The target was the phage transcriptional regulator AlpA from Ktedonobacter.

Target sequence: MSKLKRKVAVVESVFLTVKDVADLFQVDRSTVYNWMYYAGLPSMRVGRRSRRFERSQIEAWAKSREG

Starting nanobody, numbered sequentially along the chain: DVQLQESGGGSVQAGGSLTLSCTASGLTSGIITMGWYRQAPGKERELIATIYSARLISYKDSVQGRFIITRDNTGDNTKSTVTLQMNRLKPEDTAVYYCNTRDITTRRKTWGQGTRVTVSS

Predicted structure:
């Protein structure tokens, strides 16, 4: 197996995309970007244009918004 | 199991208001979002509003400023009520409105049976 293929599979199994987060919270992708930029939603860059989200971090973030 | 009961649909003239209600029971102690979708005749079901808490609300552009979603935070871990106040209704708001829940951890969705809203011109 190539190292690149293995690394991609690990990222996909552990982290969520913008679309995944939008689907989980039932919002548009633009809302996820607004949360990233203005509401402190934690994310990481992968490559030039990709964002990934760790499930435990976004769950902790959501809980911090319960009040 | 989560169970949903919707109410509040009906007929109204354009410019009028309606309030929809949805009670979810059997909730677990997870992160549960609740939302409203609608489906007009011949069209696909569309998400129109979502709420997790007063700080995490989202609206579709077509209803922004006219519809208000709220969620009852009674502290009961197994029951939650969401309302949708629909103001300045237009004929294009005519649809069946569905409530749902989404458990963020399990990814499970639960749907209500829908309540019909008719807006006459």
């Amino acid at each position: 197996m190539s190292k690149l293929k293995r690394k991609v599979a690990v990222v996909e199994s552990v982290f969520l995309t913008v679309k995944d987060v939008a689907d989980l919270f039932q919002v548009d992708r633009s809302t996820v970007y607004n949360w990233m930029y203005y509401a402190g939603l934690p994310s990481m860059r992968v490559g030039r244009r990709s964002r990934r989200f760790e499930r435990s971090q976004i769950e902790a973030w959501a809980k911090s918004r319960e009040g | 199991d989560v169970q949903l009961q919707e109410s509040g649909g009906g007929s109204v003239q354009a410019g009028g208001s309606l309030t929809l209600s949805c009670t979810a029971s059997g909730l677990t102690s997870g992160i549960i979002t609740m939302g409203w979708y609608r489906q007009a005749p011949g069209k696909e079901r569309e998400l129109i509003a979502t709420i997790y808490s007063a700080r995490l609300i989202s609206y579709k552009d077509s209803v922004q400023g006219r519809f208000i979603i709220t969620r009852d935070n009674t502290g009961d871990n197994t029951k939650s009520t969401v309302t949708l106040q629909m103001n300045r209704l237009k004929p294009e708001d005519t649809a069946v409105y569905y409530c749902n829940t989404r458990d963020i951890t399990t990814r499970r969705k639960t749907w209500g049976q829908g309540t019909r809203v008719t807006v006459s011109s």

Every structure and binding outcome described here came from computation, and none was measured.

The first candidate carried S53E in CDR2, where the binder's Ser53 hydrogen-bonded to the backbone of target Arg65. The mutation was predicted to impair binding. No reliable pose emerged, but a longer, negatively charged side chain probably sat poorly so near target Glu66. The starting design remained the incumbent.

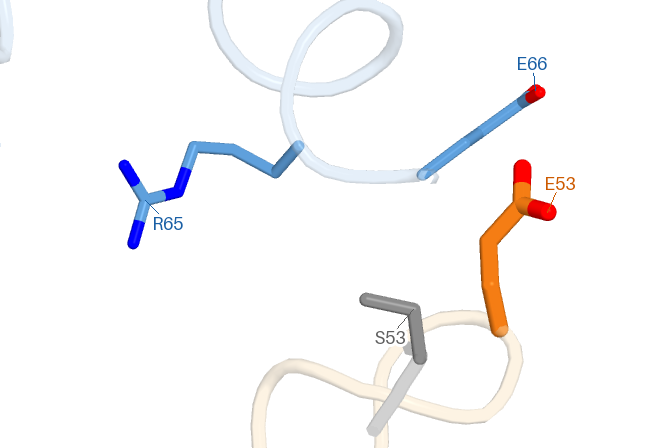
S53E beside target Arg65 and Glu66, with the old side chain in gray, the new one in orange and target residues in blue. These views use one predicted model apiece and draw its polar contacts as dashes; the text follows the consensus of the predictions, so the two can differ.

Next came M34L in CDR1, whose methionine only grazed target Gln26. The change was predicted to be harmless. Leu34 made no consistent contact with the target, suggesting that this position contributed little directly. With no gain, it was not kept.

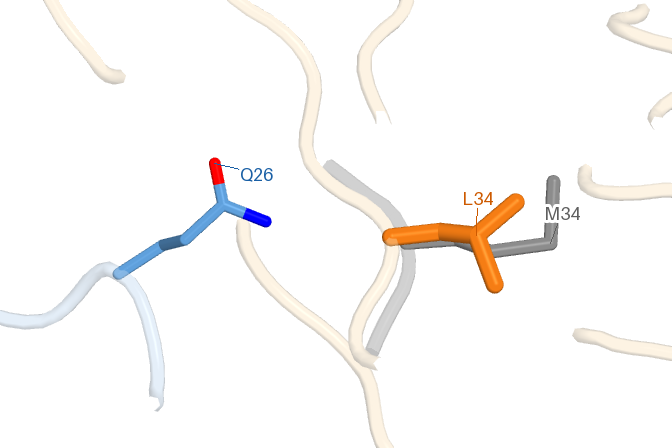
M34L with target Gln26.

I104M altered a CDR3 residue that lay against target Leu24 and Phe25 and hydrogen-bonded through its backbone to target Arg55. The modelled interface was about as good as before, so the incumbent stayed. Met104 preserved these contacts and reached target Ile58, while binder Thr33 gained a hydrogen bond to the backbone of target Leu24. However, binder Ile31 left target Ala62 and Lys63, and binder Thr105 lost its hydrogen bond to target Glu59. Gains and losses may have cancelled.

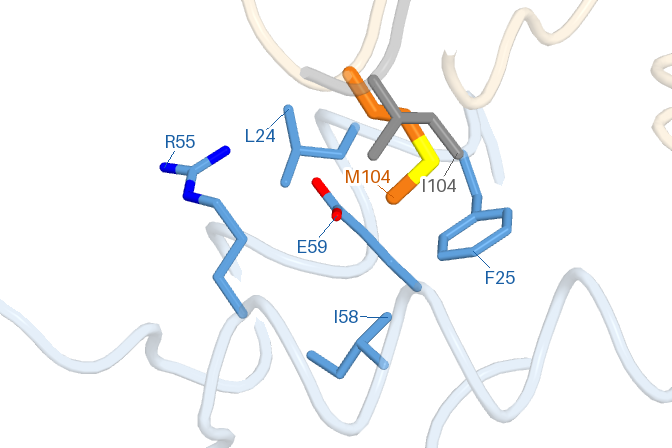
I104M among target Leu24, Phe25, Arg55, Ile58 and Glu59.

The following candidate combined T33H and L56K. In CDR1, Thr33 had touched target Phe25 and hydrogen-bonded to Gln26; in CDR2, Leu56 had nestled against target Trp35, Trp61 and Arg65. The modelled interface deteriorated sharply, and the pair was discarded. The binder could not be placed with confidence. A charged lysine among tryptophans and a rigid histidine beside the phenylalanine were both plausible liabilities, but their effects could not be separated.

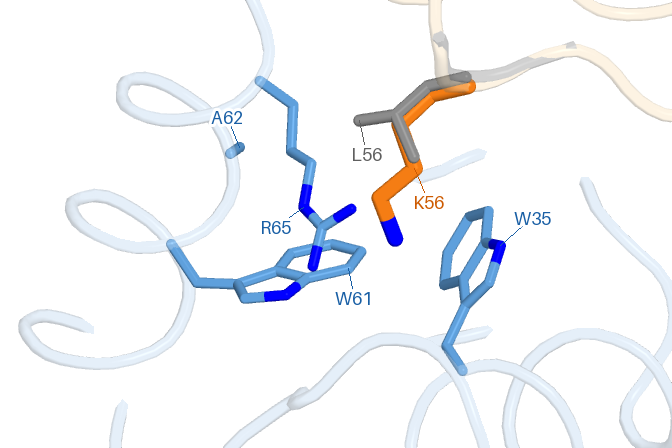
L56K, laid onto the earlier design's pose, with target Trp35, Trp61, Ala62 and Arg65.

S53D returned to the serine that bonded to the backbone of target Arg65. This candidate was expected to be a weaker binder and was set aside. Its pose was also uncertain. Since aspartate is shorter than glutamate yet fared similarly, their shared negative charge near target Glu66 seemed a likelier cause than length alone.

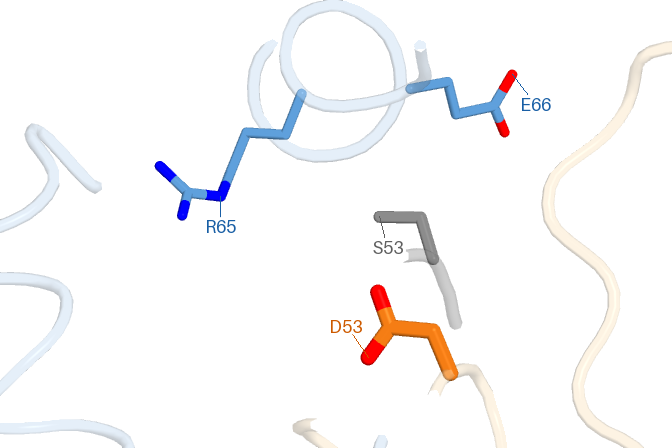
S53D beside target Arg65 and Glu66.

L56Y put an aromatic ring in place of the leucine lying against target Trp35, Trp61 and Arg65. Predicted binding weakened, and leucine was retained. There was no trustworthy pose to inspect. Although tyrosine can pack well with tryptophan, its broad ring and polar hydroxyl may not have fitted this space.

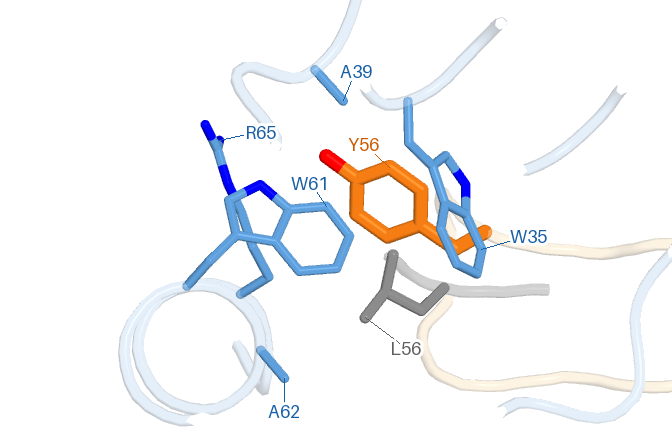
L56Y among target Trp35, Ala39, Trp61, Ala62 and Arg65.

Two CDR3 mutations, I104V and T105V, were then tried together. Ile104 contacted target Leu24, Phe25 and Arg55, and Thr105 hydrogen-bonded to target Glu59. Predicted binding was essentially unchanged, and neither was adopted from this candidate. Val104 kept the isoleucine's contacts. Val105, shaped like threonine but lacking its hydroxyl, lost the bond to Glu59 and showed a backbone hydrogen bond to target Arg55. The lost bond thus appeared dispensable in this combination.

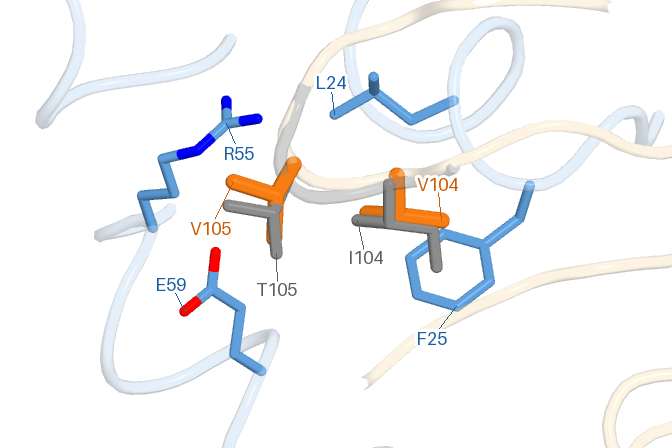
I104V and T105V with target Leu24, Phe25, Arg55 and Glu59.

With L56D, the leucine touching target Trp35, Trp61 and Arg65 became a short acid. The mutation was predicted to be harmful and was dropped. The model settled on no dependable arrangement. Any attraction to Arg65 was probably outweighed by lost hydrophobic packing and the cost of stripping water from a carboxylate.

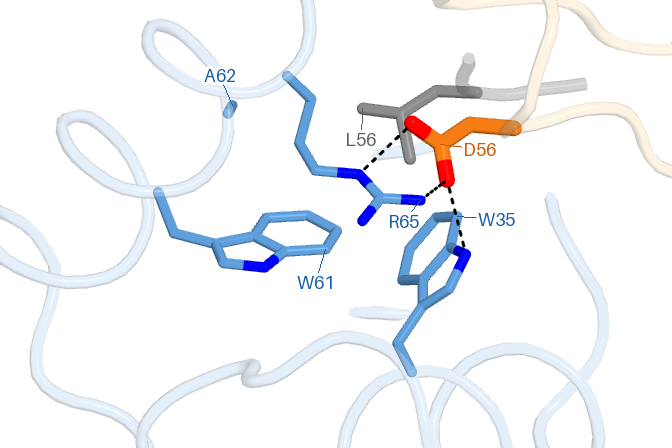
L56D among target Trp35, Trp61, Ala62 and Arg65.

Y52G removed a CDR2 side chain that rested on target Ala62 and Glu66 and hydrogen-bonded to the latter. The modelled interface deteriorated, leaving the incumbent in place. Without a convincing pose the cause was uncertain, but glycine both gave up the ring's contact surface and could have loosened the loop.

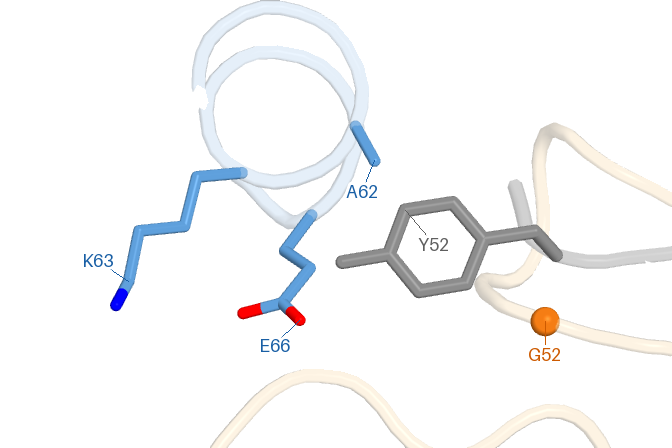
Y52G with target Ala62, Lys63 and Glu66.

L56M offered another replacement for the leucine against target Trp35, Trp61 and Arg65. It was predicted to be neutral and was not carried forward. Met56 held all three contacts and also reached target Phe25. Being nonpolar, flexible and close to leucine in volume, it could presumably adapt where tyrosine and aspartate could not.

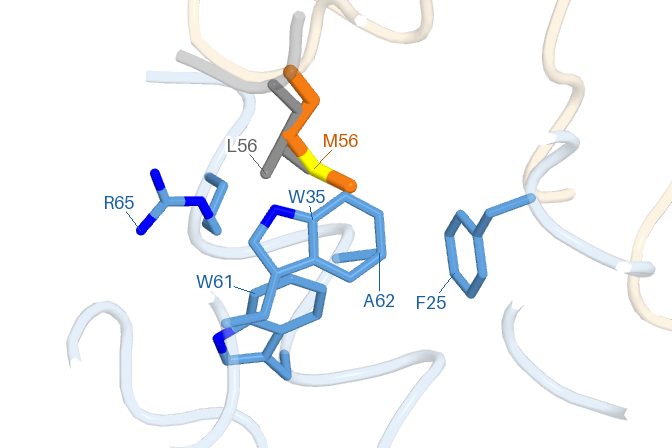
L56M among target Phe25, Trp35, Trp61, Ala62 and Arg65.

L56E placed a longer acid at the same contact with target Trp35, Trp61 and Arg65. A weaker binder was expected to result, so leucine stayed. Again the binding mode was unresolved. Glutamate resembles methionine in length, which pointed to charge as the problem on this largely hydrophobic patch.

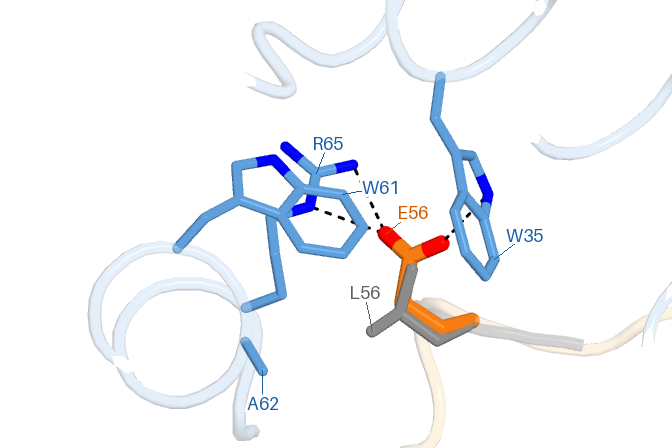
L56E among target Trp35, Trp61, Ala62 and Arg65.

Another candidate paired T33M with I104V. Thr33 touched target Phe25 and hydrogen-bonded to Gln26, while Ile104 met target Leu24, Phe25 and Arg55. The modelled interface improved, and this design became the incumbent. Met33 lay against Phe25 without the bond to Gln26, and Val104 preserved its predecessor's contacts. Binder Ser53 now touched target Glu66, and binder Arg102 bonded to the backbone of target Leu24, although binder Tyr52 lost its hydrogen bond to Glu66. Methionine may have suited the aromatic ring better than threonine, but neither mutation was tested alone, so the credit belonged to the pair.

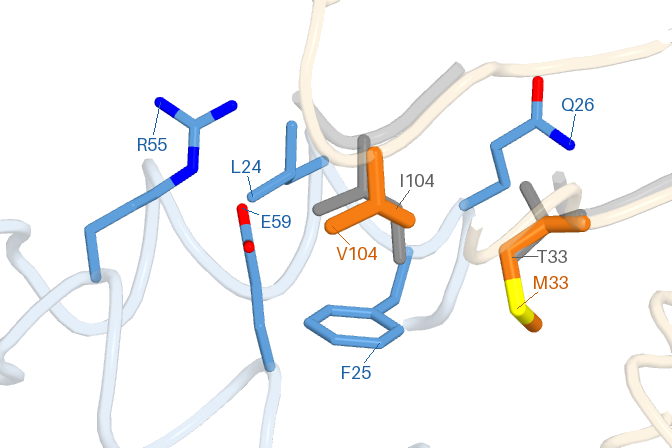
I104V and T33M with target Leu24, Phe25, Gln26, Arg55 and Glu59.

On that background, S58G removed a CDR2 side chain that contacted target Val27 and hydrogen-bonded to target Thr31. This was predicted to improve binding, and it joined the incumbent. Gly58 merely brushed those two residues, so the contacts did not explain the gain. Glycine may have relieved crowding or allowed a more favorable backbone shape.

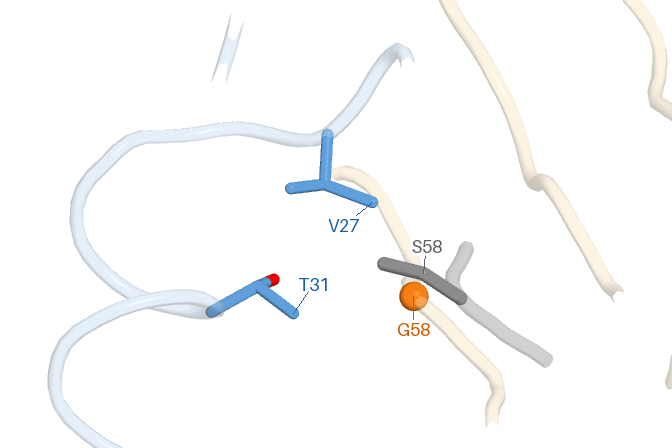
S58G beside target Val27 and Thr31.

N100L changed a CDR3 asparagine that hydrogen-bonded to target Gln26. The candidate was expected to be a stronger binder and took over as the incumbent. Leu100 packed against Gln26 instead. Binder Leu47 gained contact with target Asp28, and binder Arg102 formed a salt bridge with target Asp23, while binder Tyr37 lost its packing against Gln26 but still hydrogen-bonded to it. With other polar partners available to the glutamine, a nonpolar neighbor may have been more useful than another hydrogen bond.

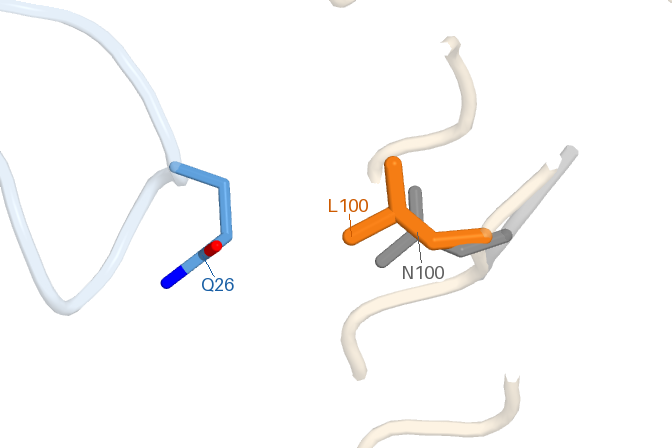
N100L with target Gln26.

T50D replaced a CDR2 threonine that touched target Gln26 and hydrogen-bonded to its backbone. It was predicted to impair binding severely and was rejected. No credible pose was found. Aspartate normally cannot donate a hydrogen bond as threonine does, and it probably pressed an unpaired charge against the target's loop.

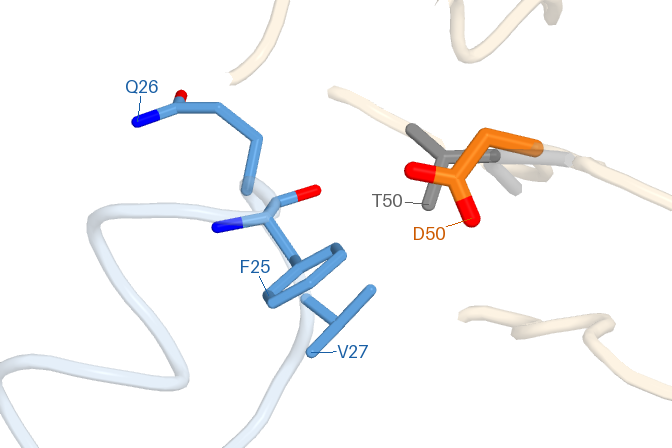
T50D beside target Phe25, Gln26 and Val27.

G58S restored serine where the incumbent's glycine lightly touched target Val27 and Thr31. The reversal was predicted to be harmful, so glycine remained. Ser58 packed against both residues and regained its hydrogen bond to Thr31, and the binder's Arg55 contacted target Gly67. These extra contacts did not account for the result, but glycine had now been preferred in two backgrounds.

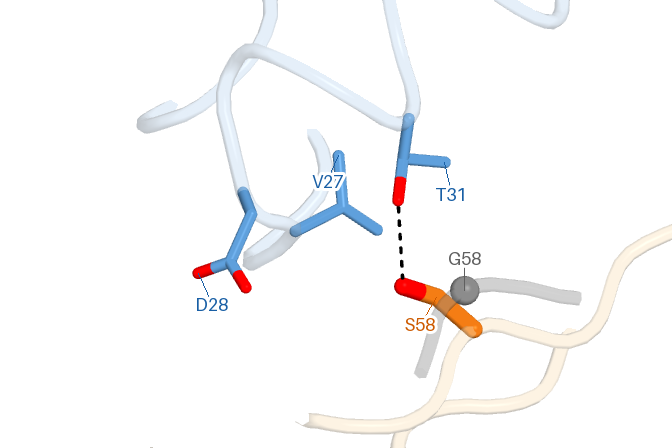
G58S with target Val27, Asp28 and Thr31.

T105I changed the CDR3 threonine that hydrogen-bonded to target Glu59 and, through its backbone, to target Arg55. The modelled interface deteriorated, and threonine was kept. Ile105 retained only the backbone bond. Losing the bond to Glu59 was unlikely to be the whole reason, since the earlier candidate with Val105 had lost it at no net cost. Isoleucine's extra bulk or the changed background may have mattered.

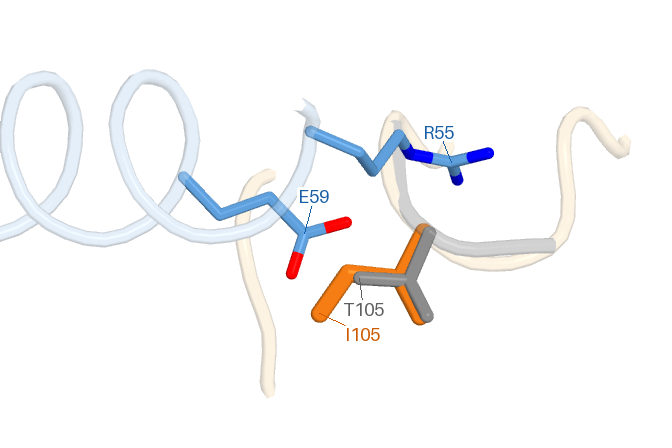
T105I beside target Arg55 and Glu59.

The best design overall carried T33M, S58G, N100L and I104V. It had a confidently modelled interface and was expected to be a far stronger binder than the starting nanobody.

Final sequence: DVQLQESGGGSVQAGGSLTLSCTASGLTSGIIMMGWYRQAPGKERELIATIYSARLIGYKDSVQGRFIITRDNTGDNTKSTVTLQMNRLKPEDTAVYYCLTRDVTTRRKTWGQGTRVTVSS

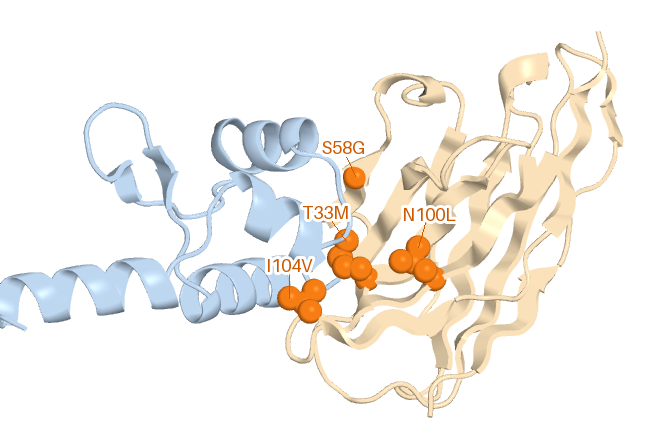
The final complex, with the target in pale blue, the binder in pale orange and side chains that differ from the start as orange spheres.

The predictions favored a binder that covered two hydrophobic patches and surrounded target Gln26. At target Leu24 and Phe25, they favored the combination of binder Met33 and Val104, with position 104 also accepting isoleucine or methionine in the starting background. At target Trp35 and Trp61, position 56 needed a nonpolar, nonaromatic side chain such as leucine or methionine. Around target Gln26, the preferred design used binder Thr50 and Tyr37 for hydrogen bonds and Leu100 for packing, with binder Arg102 and Arg107 forming salt bridges to nearby target Asp23.

Elsewhere, the predictions favored tyrosine at binder position 52 and serine at 53, against target Glu66 and Arg65, along with glycine at 58 and a threonine-sized residue at 105. They argued against acids at positions 50, 53 and 56, tyrosine at 56, glycine at 52, isoleucine at 105, and the pairing of His33 with Lys56. Every predicted improvement gave up a side-chain hydrogen bond, so a good fit appeared to matter more to this target than preserving each polar contact.